Biochemist: The target is a bacterial ATPase P, possibly just one domain of it: MIEIDIPGQHAYRFKHLVLDLNGTVSLDGNILEGVPERIELLRSLVDIIIVTADTRGRAQHVGQSLRVKIHKIGPGDEQIQKLELVRQLGRNSTVSIGNGSNDASMLKESMLGICVLGPEGTSSEAMANCDLATPGINAALDLLIKPERLIATLRK

The starting minibinder is: HVDLPALRASERRALLQDLARRGDFDLFFYYFRENPEYVGEVIVNLYVVHEESDAGLRERIRQALRVNYALARDEAERAYVALLLRVAFGENQ

Predicted structure:
């Protein structure tokens, strides 16, 4: 569990980290440098789930390599399916990270939604529906590892 | 000894990071062993201090991890210590 006390706000108690795959933790099908080490640390604190349509056919390999669960989404509205995952896990105990328009509802529903300004770019819809943005996935993961930075960003 | 679960999350982080910064690893690893539900949080706080430390304190952290790997009471304790040896120092156990 990640517990965060933010002055002037309620305490966060995260049990789940939901990650978008393509454009967030990977570029062109390859896991971004620095992600595996941070995921290994964060697995000691929370349950980690990668949510993806798996259009590249890489999801099982990524899940095995990072030792995290994969939630494959099926045909239909990707945004709704990612939203439903957050609701099933419990929105109040979930932090989510994404970059695309199909992440926007997931980011908004989660107690904390982090938008990544990553190498594939970022949709304006994702930016409009997140609680904060970071200049890459490792900066987002570092906010969860070193929560003092997160507290400083979110305090009112 | 303070009751770690009774502290607020910010107070737990402050206590654990202060012990690590001072190099009080006997007391630091006392909290690690006595609070099995917090072992991940404890290890991550040691990682945070490692990342900000000079070479001298980093080497002391490395040696404290090696000692506590050998002293681990079960596979869960050993795995968390091994995790940090791997991530911070590139050491496989």
């Amino acid at each position: 569990m990640i517990e965060i006390d933010i002055p002037g706000q309620h305490a966060y108690r995260f049990k789940h980290l939901v990650l978008d795959l393509n454009g967030t933790v990977s570029l062109d099908g390859n896991i971004l440098e620095g992600v595996p080490e941070r995921i290994e640390l964060l697995r000691s604190l929370v349950d980690i789930i990668i949510v993806t349509a798996d259009t590249r056919g890489r999801a099982q390999h990524v899940g095995q390599s990072l030792r995290v669960k994969i939630h494959k989404i099926g045909p239909g509205d990707e945004q709704i399916q990612k939203l439903e995952l957050v609701r099933q896990l419990g929105r109040n105990s979930t932090v989510s990270i994404g970059n695309g328009s199909n992440d926007a509802s997931m980011l908004k529903e989660s107690m904390l939604g982090i938008c990544v300004l990553g190498p594939e770019g970022t949709s304006s819809e994702a930016m409009a529906n997140c609680d904060l943005a970071t200049p890459g996935i490792n900066a987002a993961l570092d906010l969860l590892i070193k929560p003092e930075r997160l507290i400083a960003t979110l305090r009112k | 000894h303070v009751d770690l679960p009774a502290l607020r999350a910010s107070e737990r982080r402050a206590l654990l990071q202060d012990l690590a910064r001072r190099g009080d690893f006997d007391l630091f690893f006392y909290y690690f062993r006595e609070n099995p539900e917090y072992v991940g949080e404890v290890i991550v706080n040691l990682y945070v201090v490692h990342e900000e430390s000079d070479a001298g304190l980093r080497e002391r952290i490395r040696q404290a991890l090696r000692v506590n790997y050998a002293l681990a009471r079960d596979e869960a304790e050993r795995a968390y210590v091994a995790l940090l040896l791997r991530v911070a120092f590139g050491e496989n156990q």

Structural biologist: Every structure here is computed, and every verdict on binding comes from a prediction rather than a measurement.

Biochemist: Good or bad for binding: R12Y in the binder?

Structural biologist: Very bad, by prediction. In helix 1, R12 forms a salt bridge with the target's E3. With tyrosine the binder has no reliable placement, plausibly because a neutral ring cannot supply that charge pairing. The starting design remains our reference.

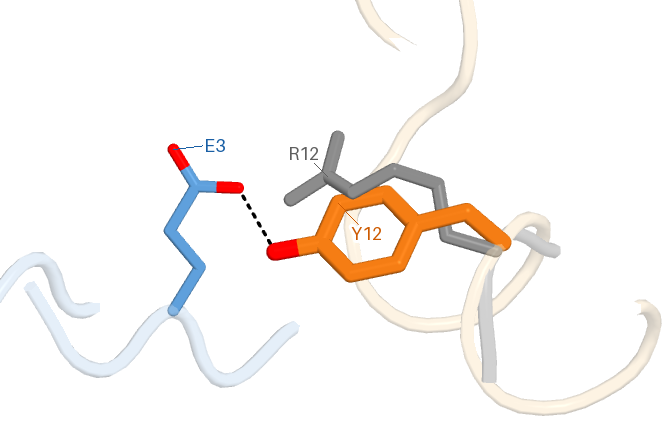
R12Y beside the target's E3, with the old side chain gray, the new one orange and target residues blue. These views use one predicted model apiece and draw its polar contacts as dashes; a bond that most other predictions lack is treated as absent in the text.

Biochemist: Tell me if A9Y with V87W compromises binding.

Structural biologist: Yes, predicted binding is severely compromised. A9 in helix 1 rests against the target's E3 and makes a backbone hydrogen bond to its D5, while V87 in helix 5 meets the target's E40 and L41. The variant's pose is uncertain. Large rings may crowd these sites, but neither replacement can be blamed individually.

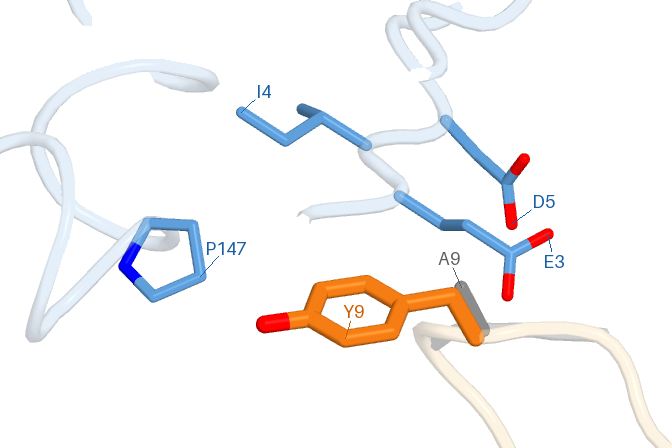
A9Y laid onto the reference pose, near the target's E3, I4, D5 and P147.

Biochemist: Is it true that V44L would leave binding unaffected?

Structural biologist: No, binding is expected to drop. V44 in helix 3 sits against the target's L45, and leucine reaches its L41 and I145 as well. The added contacts don't explain the loss, though the compact, branched valine may fit this hydrophobic patch more comfortably.

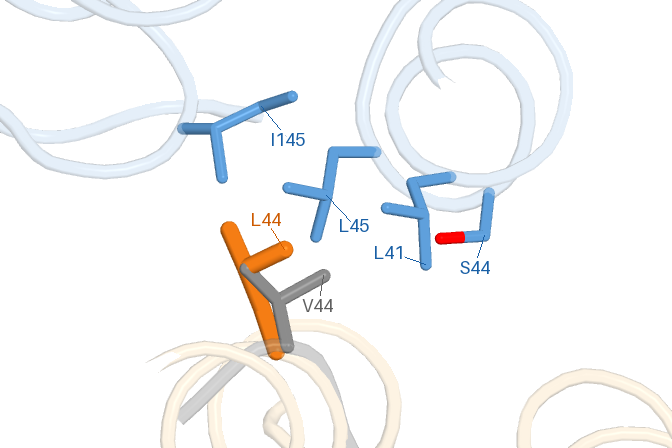
V44L among the target's L41, S44, L45 and I145.

Biochemist: Is binding gained or reduced with S10R and R86N?

Structural biologist: Greatly reduced, in the prediction. S10 in helix 1 has a backbone hydrogen bond to the target's D5, and R86 in helix 5 a salt bridge to its E40. No dependable pose emerges for the variant. Short, neutral asparagine cannot keep that bridge, although the added bulk at binder position 10 could also matter.

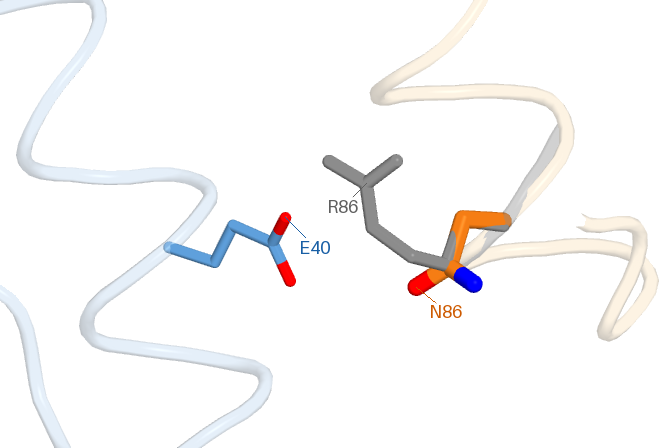
R86N laid onto the reference pose, beside the target's E40.

Biochemist: Is the interaction likely to be reinforced by G40K with Y47W?

Structural biologist: No, it is predicted to be badly undermined. Both sit in helix 3. G40 only grazes the target's S44 and L45, whereas lysine presses against that serine, and the binder's Y80 loses its contact there. Tryptophan meets the target's L41 and I145, just as Y47 does. Extra bulk may disturb how the helices sit, but either replacement could be responsible.

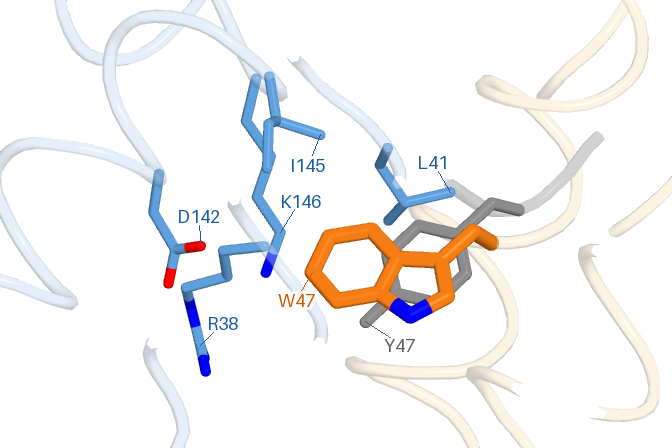
Y47W with the target's R38, L41, D142, I145 and K146.

Biochemist: State whether R13E is favourable or unfavourable for binding.

Structural biologist: Strongly unfavourable, as modelled. From helix 1, R13 hydrogen bonds to the backbone of the target's E3, lies against its P147 and forms a salt bridge with its E148. The glutamate variant cannot be placed with confidence. It probably suffers from losing a hydrogen bond donor and bringing negative charge to an acidic patch.

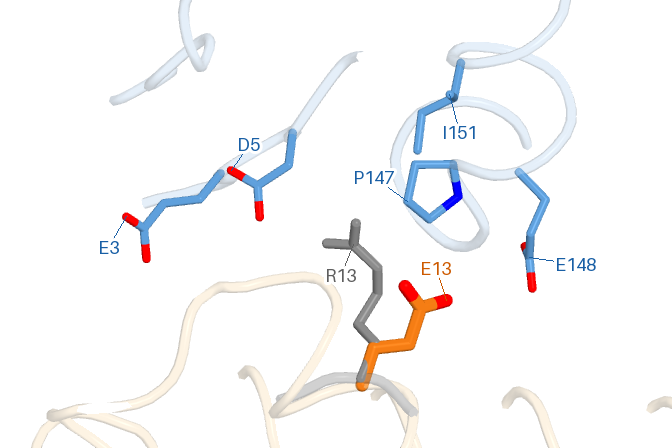
R13E near the target's E3, D5, P147, E148 and I151.

Biochemist: Is E51K good or bad for binding?

Structural biologist: Bad, with a large predicted loss. E51 in helix 3 only brushes the target's K146, and the variant has no trustworthy pose. Repulsion between the lysines is a reasonable guess, but so faint a contact hardly accounts for the size of the effect.

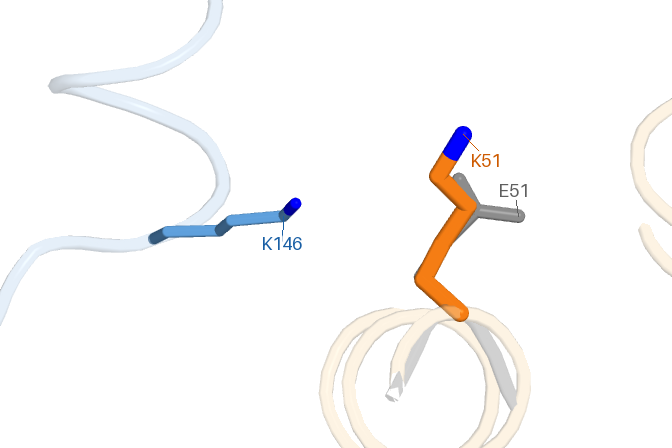
E51K laid onto the reference pose, beside the target's K146.

Biochemist: Tell me whether V48Q compromises binding.

Structural biologist: Yes, computed binding falls sharply. V48 in helix 3 leans on the target's K146, and with glutamine the arrangement of the complex is unclear. Lysine has a long hydrocarbon stem, which may suit a small nonpolar neighbour better than a polar amide.

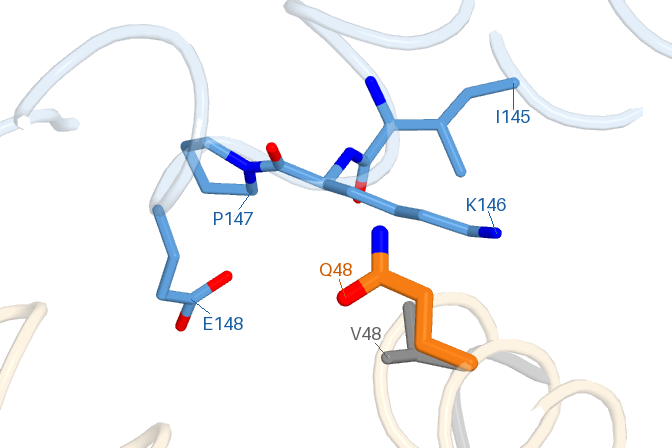
V48Q laid onto the reference pose, near the target's I145, K146, P147 and E148.

Biochemist: Is it true that R13M with L83N would leave binding unaffected?

Structural biologist: No, predicted binding drops steeply, leaving no reliable pose. Methionine cannot reproduce R13's polar bonds to the target's E3 and E148. L83 in helix 5 rests on the target's E40, and asparagine offers less nonpolar surface. The result fits a need for arginine at binder position 13, but this step doesn't separate the replacements.

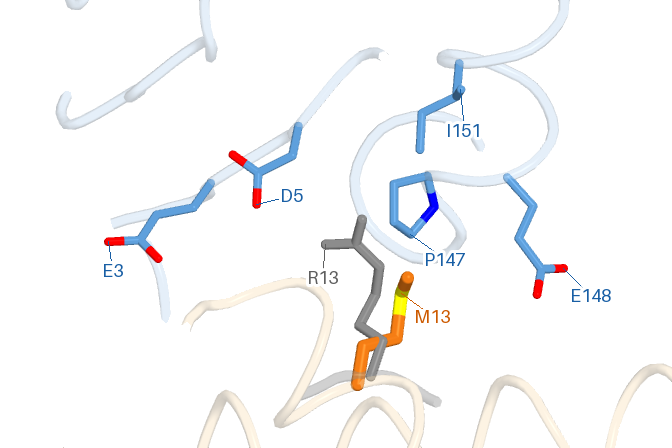
R13M near the target's E3, D5, P147, E148 and I151.

Biochemist: Is binding gained or reduced with G40Y?

Structural biologist: Much reduced, as computed. The binder's G40 lies just within reach of the target's S44 and L45, and the tyrosine variant finds no convincing placement. Together with the step containing G40K, this suggests that helix 3 has little room for a large side chain here.

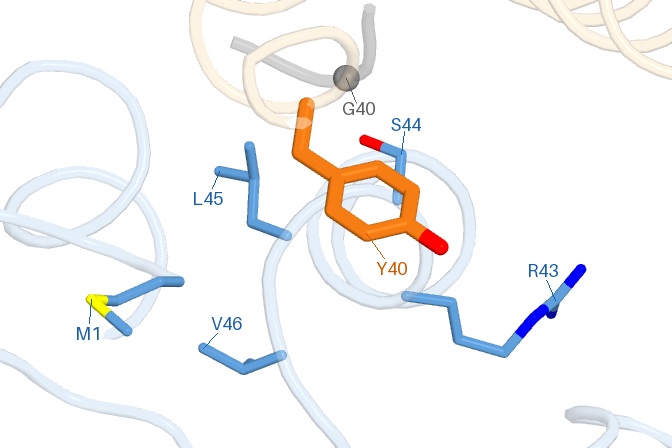
G40Y laid onto the reference pose, near the target's R43, S44 and L45.

Biochemist: Is V87L likely to reinforce the interaction?

Structural biologist: No, the prediction has it undermined. Leucine keeps valine's contact with the target's L41 but loses its E40. Helix 1 also changes partners: R12 gives up its salt bridge to the target's E3, R8 and S10 engage that residue instead, and A9 loses its hydrogen bond to the target's D5. The longer side chain may shift the whole binder.

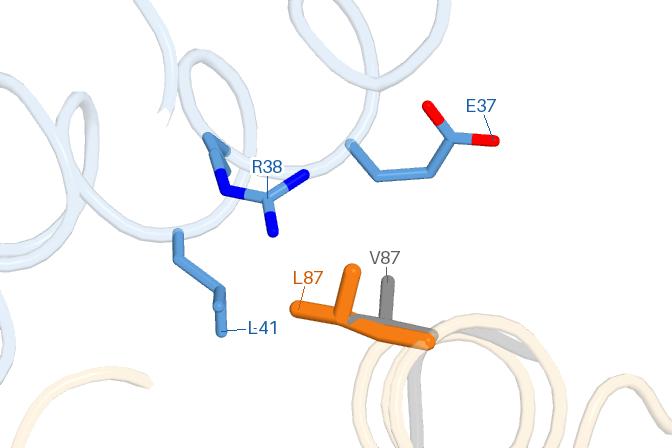
V87L, with the old binder laid onto the new pose, near the target's E37, R38 and L41.

Biochemist: State whether R8L is favourable or unfavourable.

Structural biologist: Favourable for predicted binding. This binder loop position only skims the target's D5, with either arginine or leucine, so the contacts don't explain the gain. An effect on the loop leading into helix 1 is conceivable. R8L is carried forward, and this design becomes the reference.

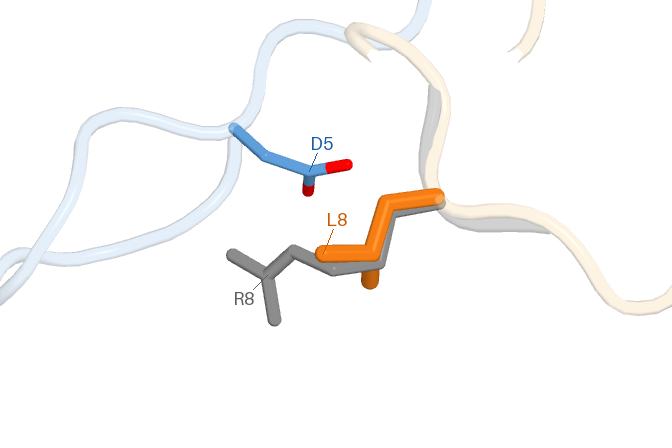
R8L beside the target's D5.

Biochemist: Good or bad for binding: A70R?

Structural biologist: Neither; predicted binding is about the same. At this position in helix 4, neither alanine nor arginine keeps any lasting contact with the target, which probably explains the tolerance. The reference retains alanine.

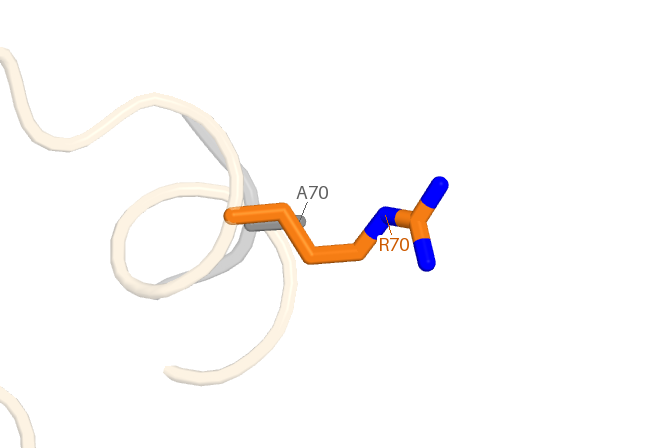
A70R, with no target residue close enough to be drawn.

Biochemist: Tell me if Y38R with V44Y compromises binding.

Structural biologist: Yes, modelled binding suffers heavily. Y38, in a binder loop, just reaches the target's E3, while V44 nestles against its L45 and I145 in the current reference. The variant's placement is unresolved. Crowding by tyrosine would agree with the V44L result, though Y38R may contribute.

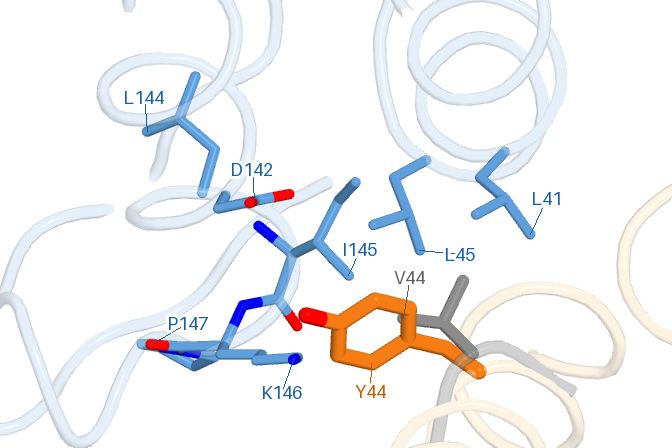
V44Y laid onto the reference pose, near the target's L41, L45 and I145.

Biochemist: Would R12E with V87W leave binding unaffected?

Structural biologist: No, a large drop is predicted, with no dependable pose. R12E would turn the salt bridge with the target's E3 into a meeting of like charges, and V87W puts a bulky ring where valine fits against its E40 and L41. Both steps containing V87W fare poorly, but neither isolates it.

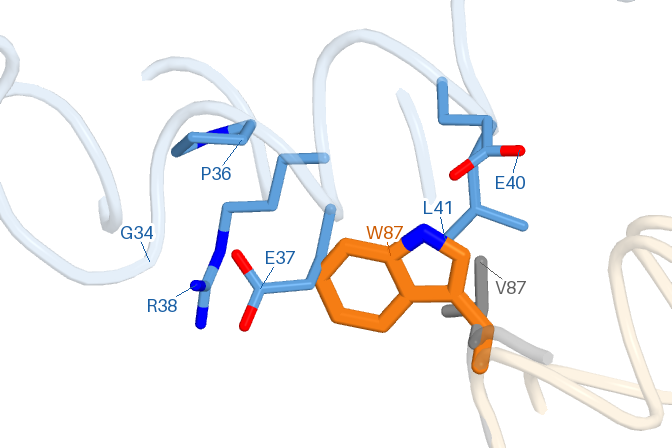
V87W laid onto the reference pose, near the target's E37, R38, E40 and L41.

Biochemist: Is binding gained or reduced with Y80H?

Structural biologist: Gained, by a wide predicted margin. Y80 in helix 5 lies against the target's S44, which histidine scarcely touches. Elsewhere, the binder's V44, V48 and V87 gain contacts with the target's L41, I145 and E37, respectively. The smaller ring may let helices 3 and 5 settle more closely. Y80H joins R8L in the reference.

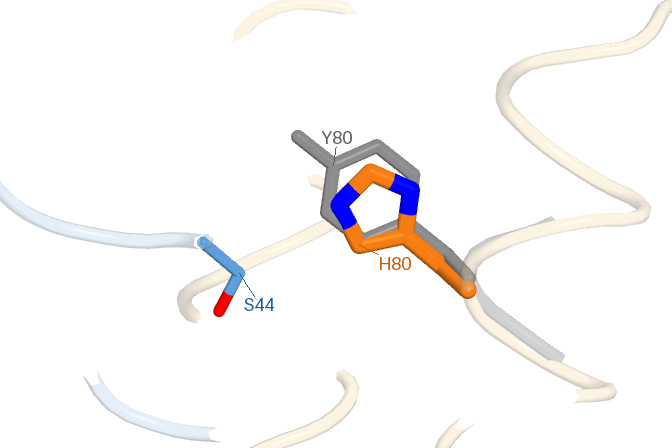
Y80H beside the target's S44.

Biochemist: Is the interaction likely to be reinforced by N45S with L83M?

Structural biologist: Yes, it is predicted to be reinforced. Position 45 in helix 3 has no persistent target contact before or after, and M83 meets the target's E40 and L41 as leucine does in the reference. The binder's R13 gains packing against the target's E148, while V48 and V87 lose the contacts they just acquired. Flexible methionine may ease the fit, but the contacts give no clear explanation, and the credit belongs to the pair. Both are kept.

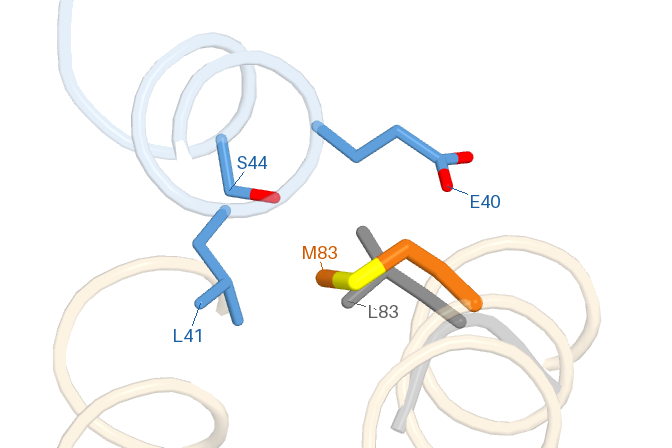
L83M with the target's E40, L41 and S44.

Biochemist: Which design comes out best overall?

Structural biologist: The one carrying R8L, N45S, Y80H and L83M, which has a confidently modelled interface and far better predicted binding than the start. Its sequence is: HVDLPALLASERRALLQDLARRGDFDLFFYYFRENPEYVGEVIVSLYVVHEESDAGLRERIRQALRVNYALARDEAERAHVAMLLRVAFGENQ

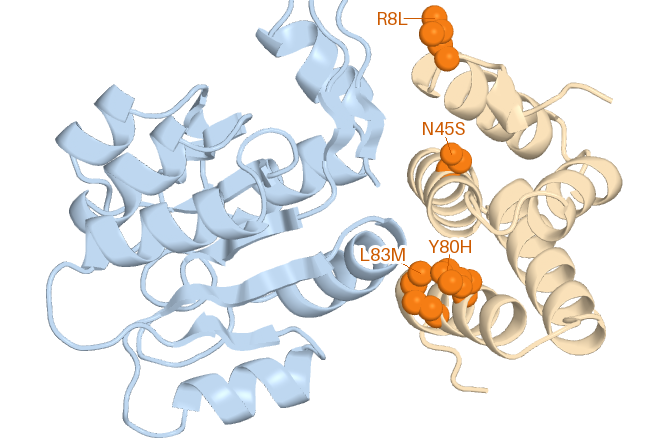
The whole final complex, with the target pale blue, the binder pale orange and the side chains that differ from the start as orange spheres.

Biochemist: What does this target want from a binder?

Structural biologist: The predictions favour a closely fitted hydrophobic centre flanked by charge pairs. In the centre, the binder's V44, Y47, M83 and V87 cover the target's patch of L41, L45 and I145, with V48 alongside on the target's K146. Compact valine is preferred at binder positions 44, 48 and 87, and even leucine is a setback at 44 and 87. The best design has an aromatic side chain at 47 and a flexible nonpolar one at 83, though those positions only change in paired steps.

Around that centre, the binder's R12, R13 and R86 pair with the target's E3, E148 and E40, respectively. Single replacements support arginine at 12 and 13, while the case for R86, like that for a small residue at binder position 9, rests on a paired step. The predictions also favour histidine over tyrosine at binder position 80 and leucine over arginine at 8, with S45 accompanying M83.

On the binder, they argue against removing or reversing the interface arginines' charges, putting lysine at 51 or glutamine at 48, and enlarging G40 or the central valines. Fit appears to matter more than reach: V44L touches more of the target and lowers predicted binding, whereas Y80H draws a side chain back and raises it greatly.